The target is a purine nucleoside phosphorylase from Pseudomonadota.

Target sequence: MIHPDWPAPETVQALTTTRQGGTSKRPWDRLNLADHVGDDPLTVQENRRYLRRVLSLPSEPVWLRQVHGDEVVETACHIKDPGGENSSSSLMEPPQADASVSREPGRVSAVLTADCLPALFCDRSGSCVAAAHAGWRGLAAGVLERTVQVMGVAPEELLVWLGPAIGPQVFEVGDEVYAAFTEQHAQADDAFAPRPQGRWLADLYHLARIRLSSVGVSAVYGGDRCTFTEADHFYSYRRDGVTGRMATLIWLR

Starting minibinder sequence: QHYDSAEEAADALAREFNELMARYQGTPEMDAALRPRLAIYERMLEALEPFDSQEARDQKRVLEHYRRRARRAIREVAEAARRSGRQ

Modelled complex:
Amino acid sequence: MIHPDWPAPETVQALTTTRQGGTSKRPWDRLNLADHVGDDPLTVQENRRYLRRVLSLPSEPVWLRQVHGDEVVETACHIKDPGGENSSSSLMEPPQADASVSREPGRVSAVLTADCLPALFCDRSGSCVAAAHAGWRGLAAGVLERTVQVMGVAPEELLVWLGPAIGPQVFEVGDEVYAAFTEQHAQADDAFAPRPQGRWLADLYHLARIRLSSVGVSAVYGGDRCTFTEADHFYSYRRDGVTGRMATLIWLR
Amino acid sequence: QHYDSAEEAADALAREFNELMARYQGTPEMDAALRPRLAIYERMLEALEPFDSQEARDQKRVLEHYRRRARRAIREVAEAARRSGRQ
Repeated sequence: MIHPDWPAPETVQALTTTRQGGTSKRPWDRLNLADHVGDDPLTVQENRRYLRRVLSLPSEPVWLRQVHGDEVVETACHIKDPGGENSSSSLMEPPQADASVSREPGRVSAVLTADCLPALFCDRSGSCVAAAHAGWRGLAAGVLERTVQVMGVAPEELLVWLGPAIGPQVFEVGDEVYAAFTEQHAQADDAFAPRPQGRWLADLYHLARIRLSSVGVSAVYGGDRCTFTEADHFYSYRRDGVTGRMATLIWLR
Repeated sequence: QHYDSAEEAADALAREFNELMARYQGTPEMDAALRPRLAIYERMLEALEPFDSQEARDQKRVLEHYRRRARRAIREVAEAARRSGRQ
């Protein structure tokens, strides 16, 4: 487990899992938390139960159906109701979104990654928390900015932690990715290193910092890992293809 | 000052620029540290101008990137100095 090194209020609980522990077999060995990547559903359920027990989670995380977009949901809207007439199909299925906001103790915001950027948000008073999944598409579409907007806290009161993503030494992309960022912010040019034949090395951490700065968030932490090179700790889609997912979690105690 | 391939240029320019930024970013000395490098990029681009091979195009592209970053960094130092000193 990796815990953010950030000056969050003590009531804010946050972490990223590693691939270690759990019961999944190759190629998802061992703590796979995603049920959409081809692993045995019963094994994923066992791993999720193990995680909830070990972390003393106050509830099942609000797992998202992540689509690399910019949608942000409130976790309060996605409560399982086991016995009532207010059972809608949306209450039983993961909401389609790439970020979620929790405003009450006992609600767990969560995102799943294997290279894409997980970002955790809290405010200095501990009034709300959020988790966002930012691949390059969602990042360019503004998922981090949307998360800040939905939290509704003054940006100078926000803290953001950037969890493990694919690092700038290995994240090779094409001109389409470069243009998507630099056409919006000229400063994004600093987050890319050119390679021959129209290729670039992209720094998702630097891109995130640029995007957050553009909406007034300067208290940004983390962004010092590489999921690709640290194979013993992290799943990486770019490295392995069929693989598991880490979870990045945040809640109020 | 010249490179045998675009890959060599990409590696060398990245290393040299990153080392300068690591040492001087956020300091008043950054302008003086970057201007000699910017002049070198300008001269290398001028020397490459008549060539249109894939290697030359790739080298120009890499040099143009670091020229843009150097110019921006110099501009940002000037802006920061005006704010702090009310020049």

All structures and binding effects described here are computed, so however plausible they seem, they are predictions and not measurements.

The first candidate carries R68F in helix 3 of the binder, and its predicted outcome against the starting design, the initial parent sequence, is a large loss. In the parent, R68 donates a hydrogen bond to target Y178 and forms a salt bridge with target D189. Phenylalanine can do neither, and the candidate cannot be placed reliably on the target. The position appears to depend on the polar, positively charged tip of arginine, and R68 is retained.

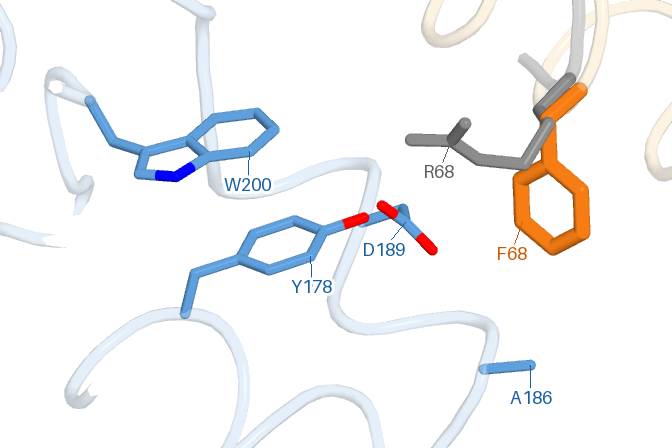
The R68F substitution beside target Y178, A186, D189 and W200, with the old side chain in gray, the new one in orange and target residues in blue. Dashes in these pictures mark polar contacts in a single prediction; the description keeps to bonds found in a majority of the models.

Incorporating A10L in helix 1 is predicted to leave affinity about the same. A10 only grazes target P194, R195 and P196, and the larger leucine makes no lasting contact. Elsewhere, binder A6 loses its contact with target P196 and binder D11 its salt bridge with target R195, while binder R72 comes to rest against target A186. These shifts may offset one another, and the parent sequence stays as it is.

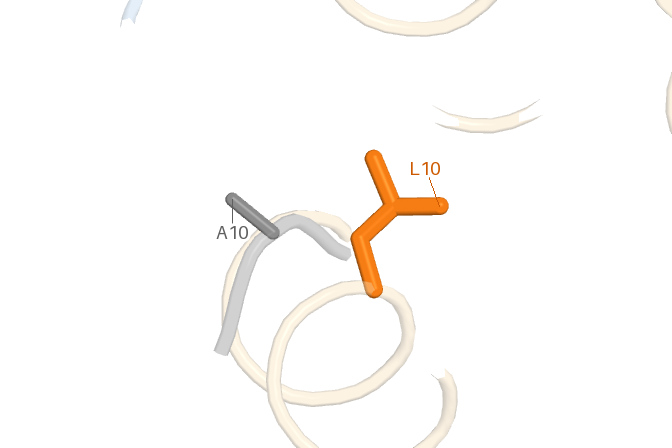
The A10L substitution, with the old binder laid onto the new pose and no target residue close enough to be drawn.

The candidate with R61Y, in helix 3, is expected to associate with the target far less readily than the parent sequence. R61 forms a salt bridge with target D175, donates hydrogen bonds to the backbone of target R195 and R199, and lies against target G198 and W200. With tyrosine, no dependable binding arrangement emerges. A rigid, neutral ring probably cannot reproduce the reach, charge and hydrogen bonding of arginine, so the substitution is dropped.

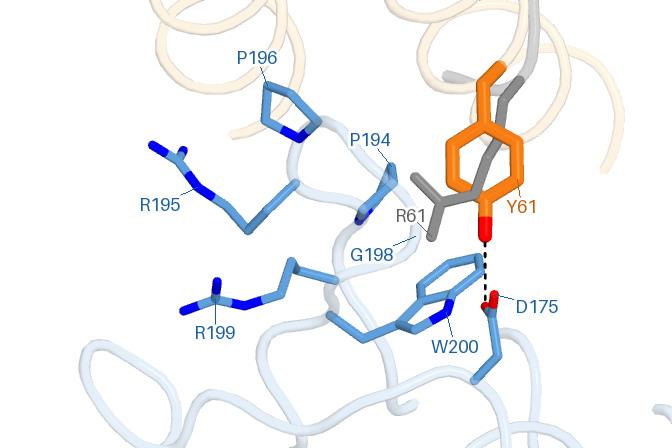
The R61Y substitution beside target D175, W200 and the stretch from P194 to R199.

The H65M candidate is modelled as a far worse binder than the parent sequence. H65, one turn further along helix 3, sits against target D189, P194 and W200 and makes hydrogen bonds to D189 and to the backbone of target F192. The position of the methionine variant on the target is too uncertain for its contacts to be read. Methionine gives up both the ring and the hydrogen bonds, and this candidate alone cannot show which matters more. It is not carried forward.

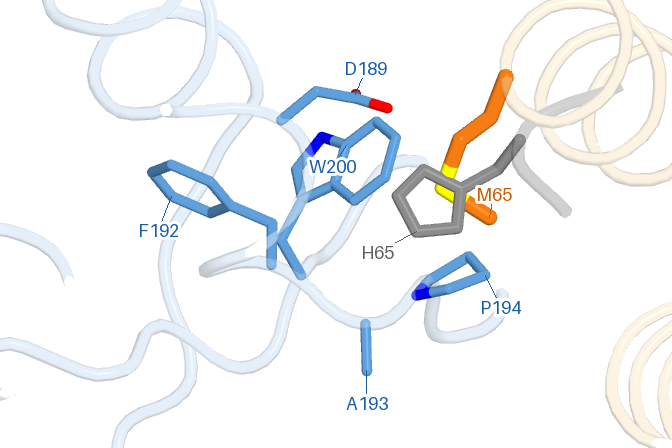
The H65M substitution beside target D189, F192, A193, P194 and W200.

With the parent sequence as the baseline, H65F raises predicted affinity. F65 keeps the contacts with target D189, P194 and W200 but has none of the hydrogen bonds of histidine. Since methionine also lacks those bonds and fares badly, the important feature is probably a flat, rigid ring. Proline and tryptophan both offer good surfaces for an aromatic side chain, and the larger, less polar phenyl ring may suit them better than imidazole does. The H65F candidate becomes the parent sequence.

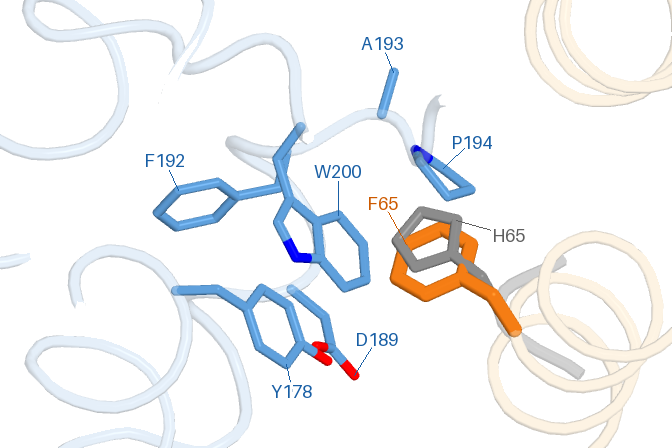
The H65F substitution beside target Y178, D189, F192, A193, P194 and W200.

The V62T candidate is computed to behave much like the new parent sequence. V62, in helix 3, rests against target P194, and T62 does the same. Threonine has nearly the shape of valine, with a hydroxyl in place of a methyl group, and that hydroxyl finds no partner on the target. The contact seems to tolerate some polarity when size is preserved. The parent sequence keeps V62.

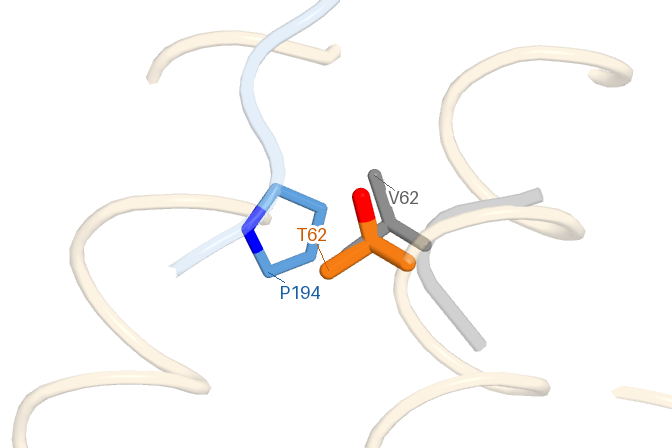
The V62T substitution beside target P194.

For E76F, the predicted binding outcome relative to the parent sequence is essentially neutral. Position 76 lies further along helix 3, and neither glutamate nor phenylalanine makes a steady contact with the target from there. The added hydrophobic surface apparently has nothing to bury itself against, and the substitution is not adopted.

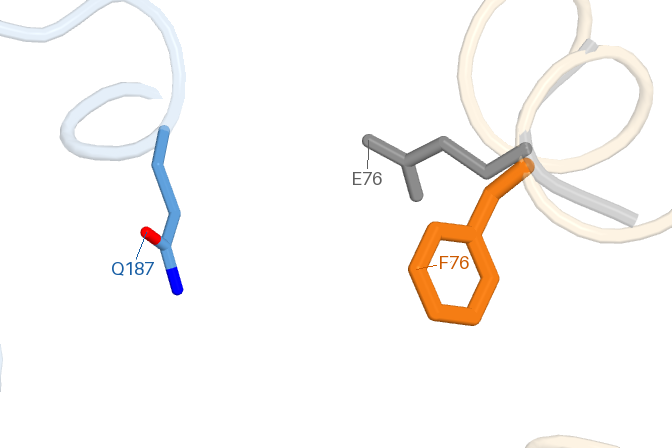
The E76F substitution, shown with target Q187.

Introducing R69Q in helix 3 is expected to reduce affinity sharply. R69 lies against target D189 and D190 and forms a salt bridge with D190, whereas Q69 makes only a hydrogen bond to D190. The rest of the interface also rearranges. Binder F65 gains contacts with target F192 and A193, and binder R68 gains a salt bridge with D190, but binder R61 loses its links to target D175, G198 and the backbone of R199. A neutral amide seems a poor replacement for a positive charge beside these aspartates, and the weakened hold of R61 may compound the loss. R69 is retained.

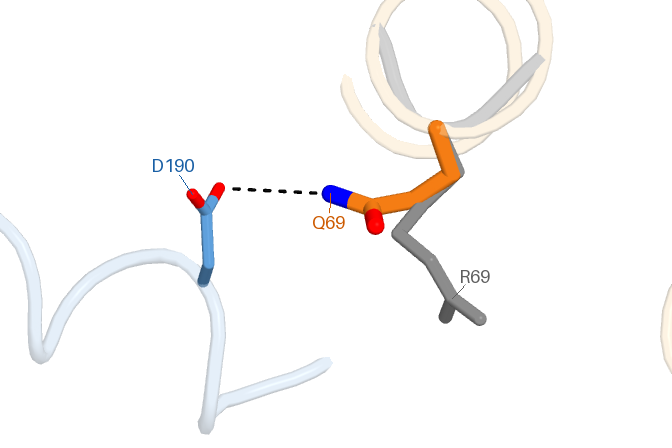
The R69Q substitution beside target D190, with the old binder laid onto the new pose.

In the prediction, the R61S candidate associates less readily than the parent sequence. Serine makes no steady contact with the target, so this position loses its salt bridge with target D175, its hydrogen bonds to the backbone of target R195 and R199, and its contacts with target G198 and W200. Both a small polar residue and a large aromatic one thus fall short of arginine, which suggests that its combination of length and a charged, hydrogen-bonding tip is what counts. R61 stays.

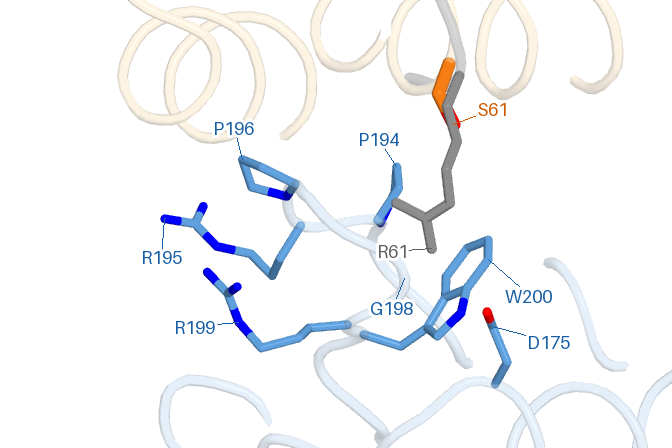
The R61S substitution beside target D175, W200 and the stretch from P194 to R199.

The D58M candidate is predicted to be a much poorer binder than the parent sequence. D58, in helix 3, touches target P196 and Q197 and makes a hydrogen bond to the Q197 backbone. M58 still touches both residues but lacks that bond, and binder R61 also loses its hydrogen bond to the backbone of target R199. The aspartate may help hold this target loop in position for R61, a role that nonpolar contact does not appear to fill. The substitution is dropped.

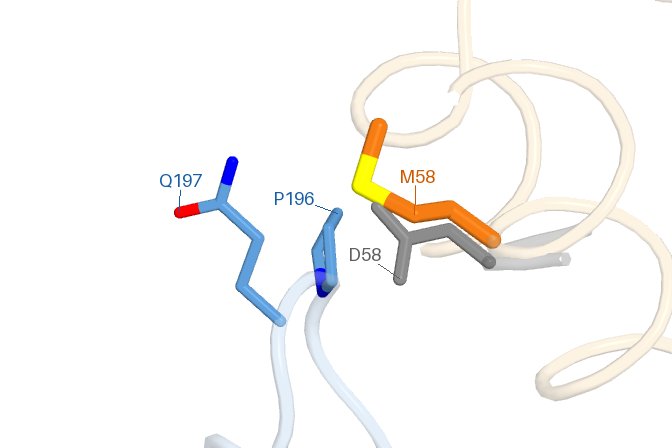
The D58M substitution beside target P196 and Q197.

Measured against the computed baseline of the parent sequence, E7I in helix 1 lowers predicted affinity. E7 rests against target P196, while I7 reaches both P196 and target R195. Binder Y3 also gains a contact with P196, and binder R72 gains one with target A186 but loses its salt bridge with target D189. The broader contact brings no benefit, possibly because a negative charge near R195 is worth more than added nonpolar surface. The parent sequence keeps E7.

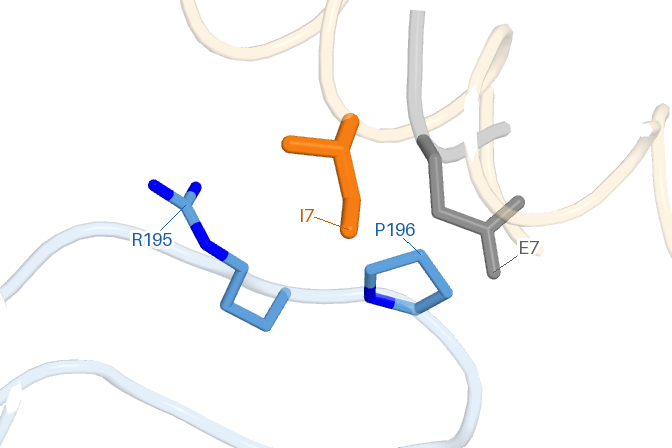
The E7I substitution beside target R195 and P196.

The E76I candidate behaves in the model as a binder roughly equivalent to the parent sequence. Isoleucine, like the glutamate it replaces, has no steady contact with the target. A branched aliphatic side chain thus does no more here than an aromatic one, and the parent is unchanged.

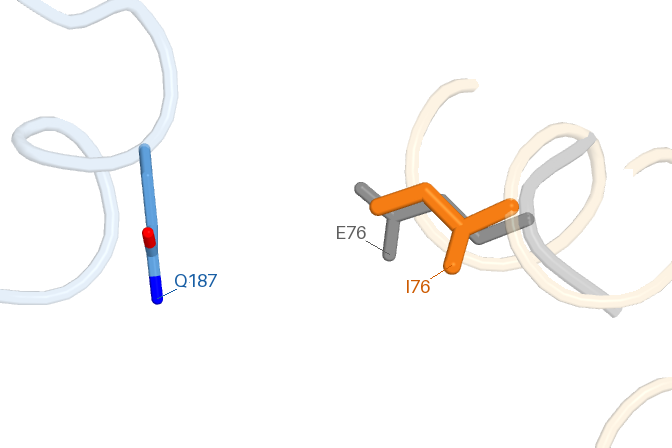
The E76I substitution, shown with target Q187.

With the parent sequence as the point of comparison, the computed outcome for E76Q is about even. Glutamine keeps the size of glutamate while removing its charge, and it too stays clear of lasting contact with the target. Position 76 appears to lie outside the working interface, and E76 remains.

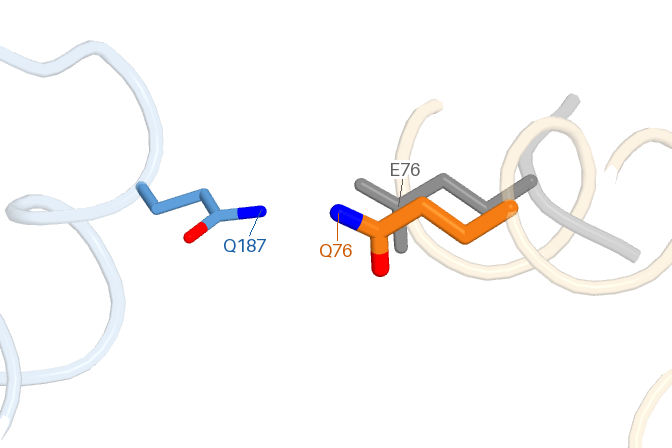
The E76Q substitution, shown with target Q187.

Incorporating E7M is predicted to reduce affinity. M7 extends the contact from target P196 to target R195, as isoleucine does, but this time no other contacts change. A flexible and a branched hydrophobic residue both fall short, which supports the inference that the charge of glutamate is useful here, although the parent shows no steady salt bridge from it. E7 is retained.

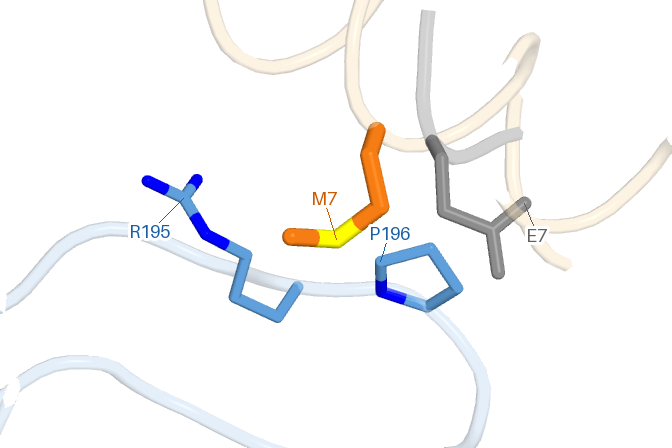
The E7M substitution beside target R195 and P196.

The V62I candidate is expected to associate more readily than the parent sequence. V62 touches only target P194, whereas I62 spans both P194 and target P196. Isoleucine keeps the branching of valine and adds a carbon, which probably lets it cover more of the nonpolar proline surface. This reading also fits the neutral result for threonine, which adds no reach. V62I is carried forward.

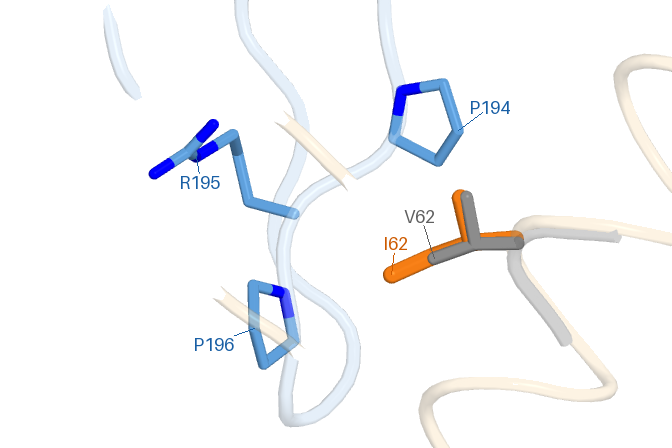
The V62I substitution beside target P194, R195 and P196.

The best design overall is V62I+H65F. It is predicted to bind far better than the starting design, and its interface is modelled with confidence. In this complex, binder E7 forms salt bridges with target R195 and R199, in keeping with the role inferred for its charge.

Final minibinder sequence: QHYDSAEEAADALAREFNELMARYQGTPEMDAALRPRLAIYERMLEALEPFDSQEARDQKRILEFYRRRARRAIREVAEAARRSGRQ

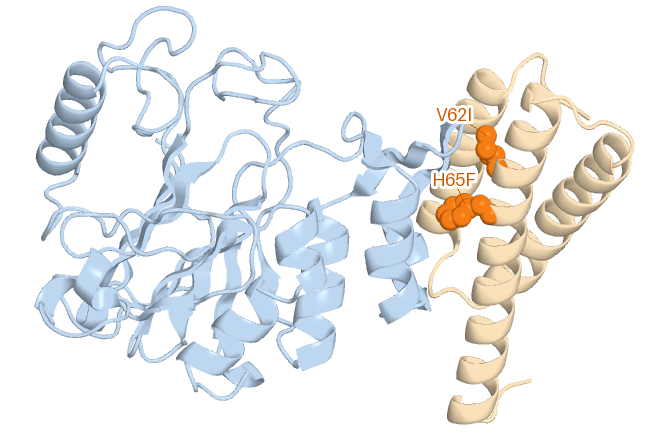
The whole final complex, with the target in pale blue, the binder in pale orange and the substituted side chains I62 and F65 as orange spheres.

For this target, the predictions favor a binder whose helix 3 presents a nonpolar center flanked by charged side chains. In the center, position 65 prefers an aromatic ring against target P194 and W200, with phenylalanine the best of those tried, and position 62 prefers an isoleucine that spans target P194 and P196. On one side, the predictions favor R61 for target D175 and the backbone of R195 and R199, along with D58 for the backbone of target Q197. On the other, they favor R68 for target Y178 and D189, and R69 for target D190. Helix 1 does better with glutamate at position 7, facing the target's arginines. Binder A6, D11, Y66 and R72 also contact the target but are not tested by substitution. The changes to avoid are removing the arginines at 61, 68 or 69, trading D58 or E7 for hydrophobic residues, and replacing the ring at 65 with a flexible chain. Leucine at position 10 and the substitutions tried at position 76 offer no predicted gain.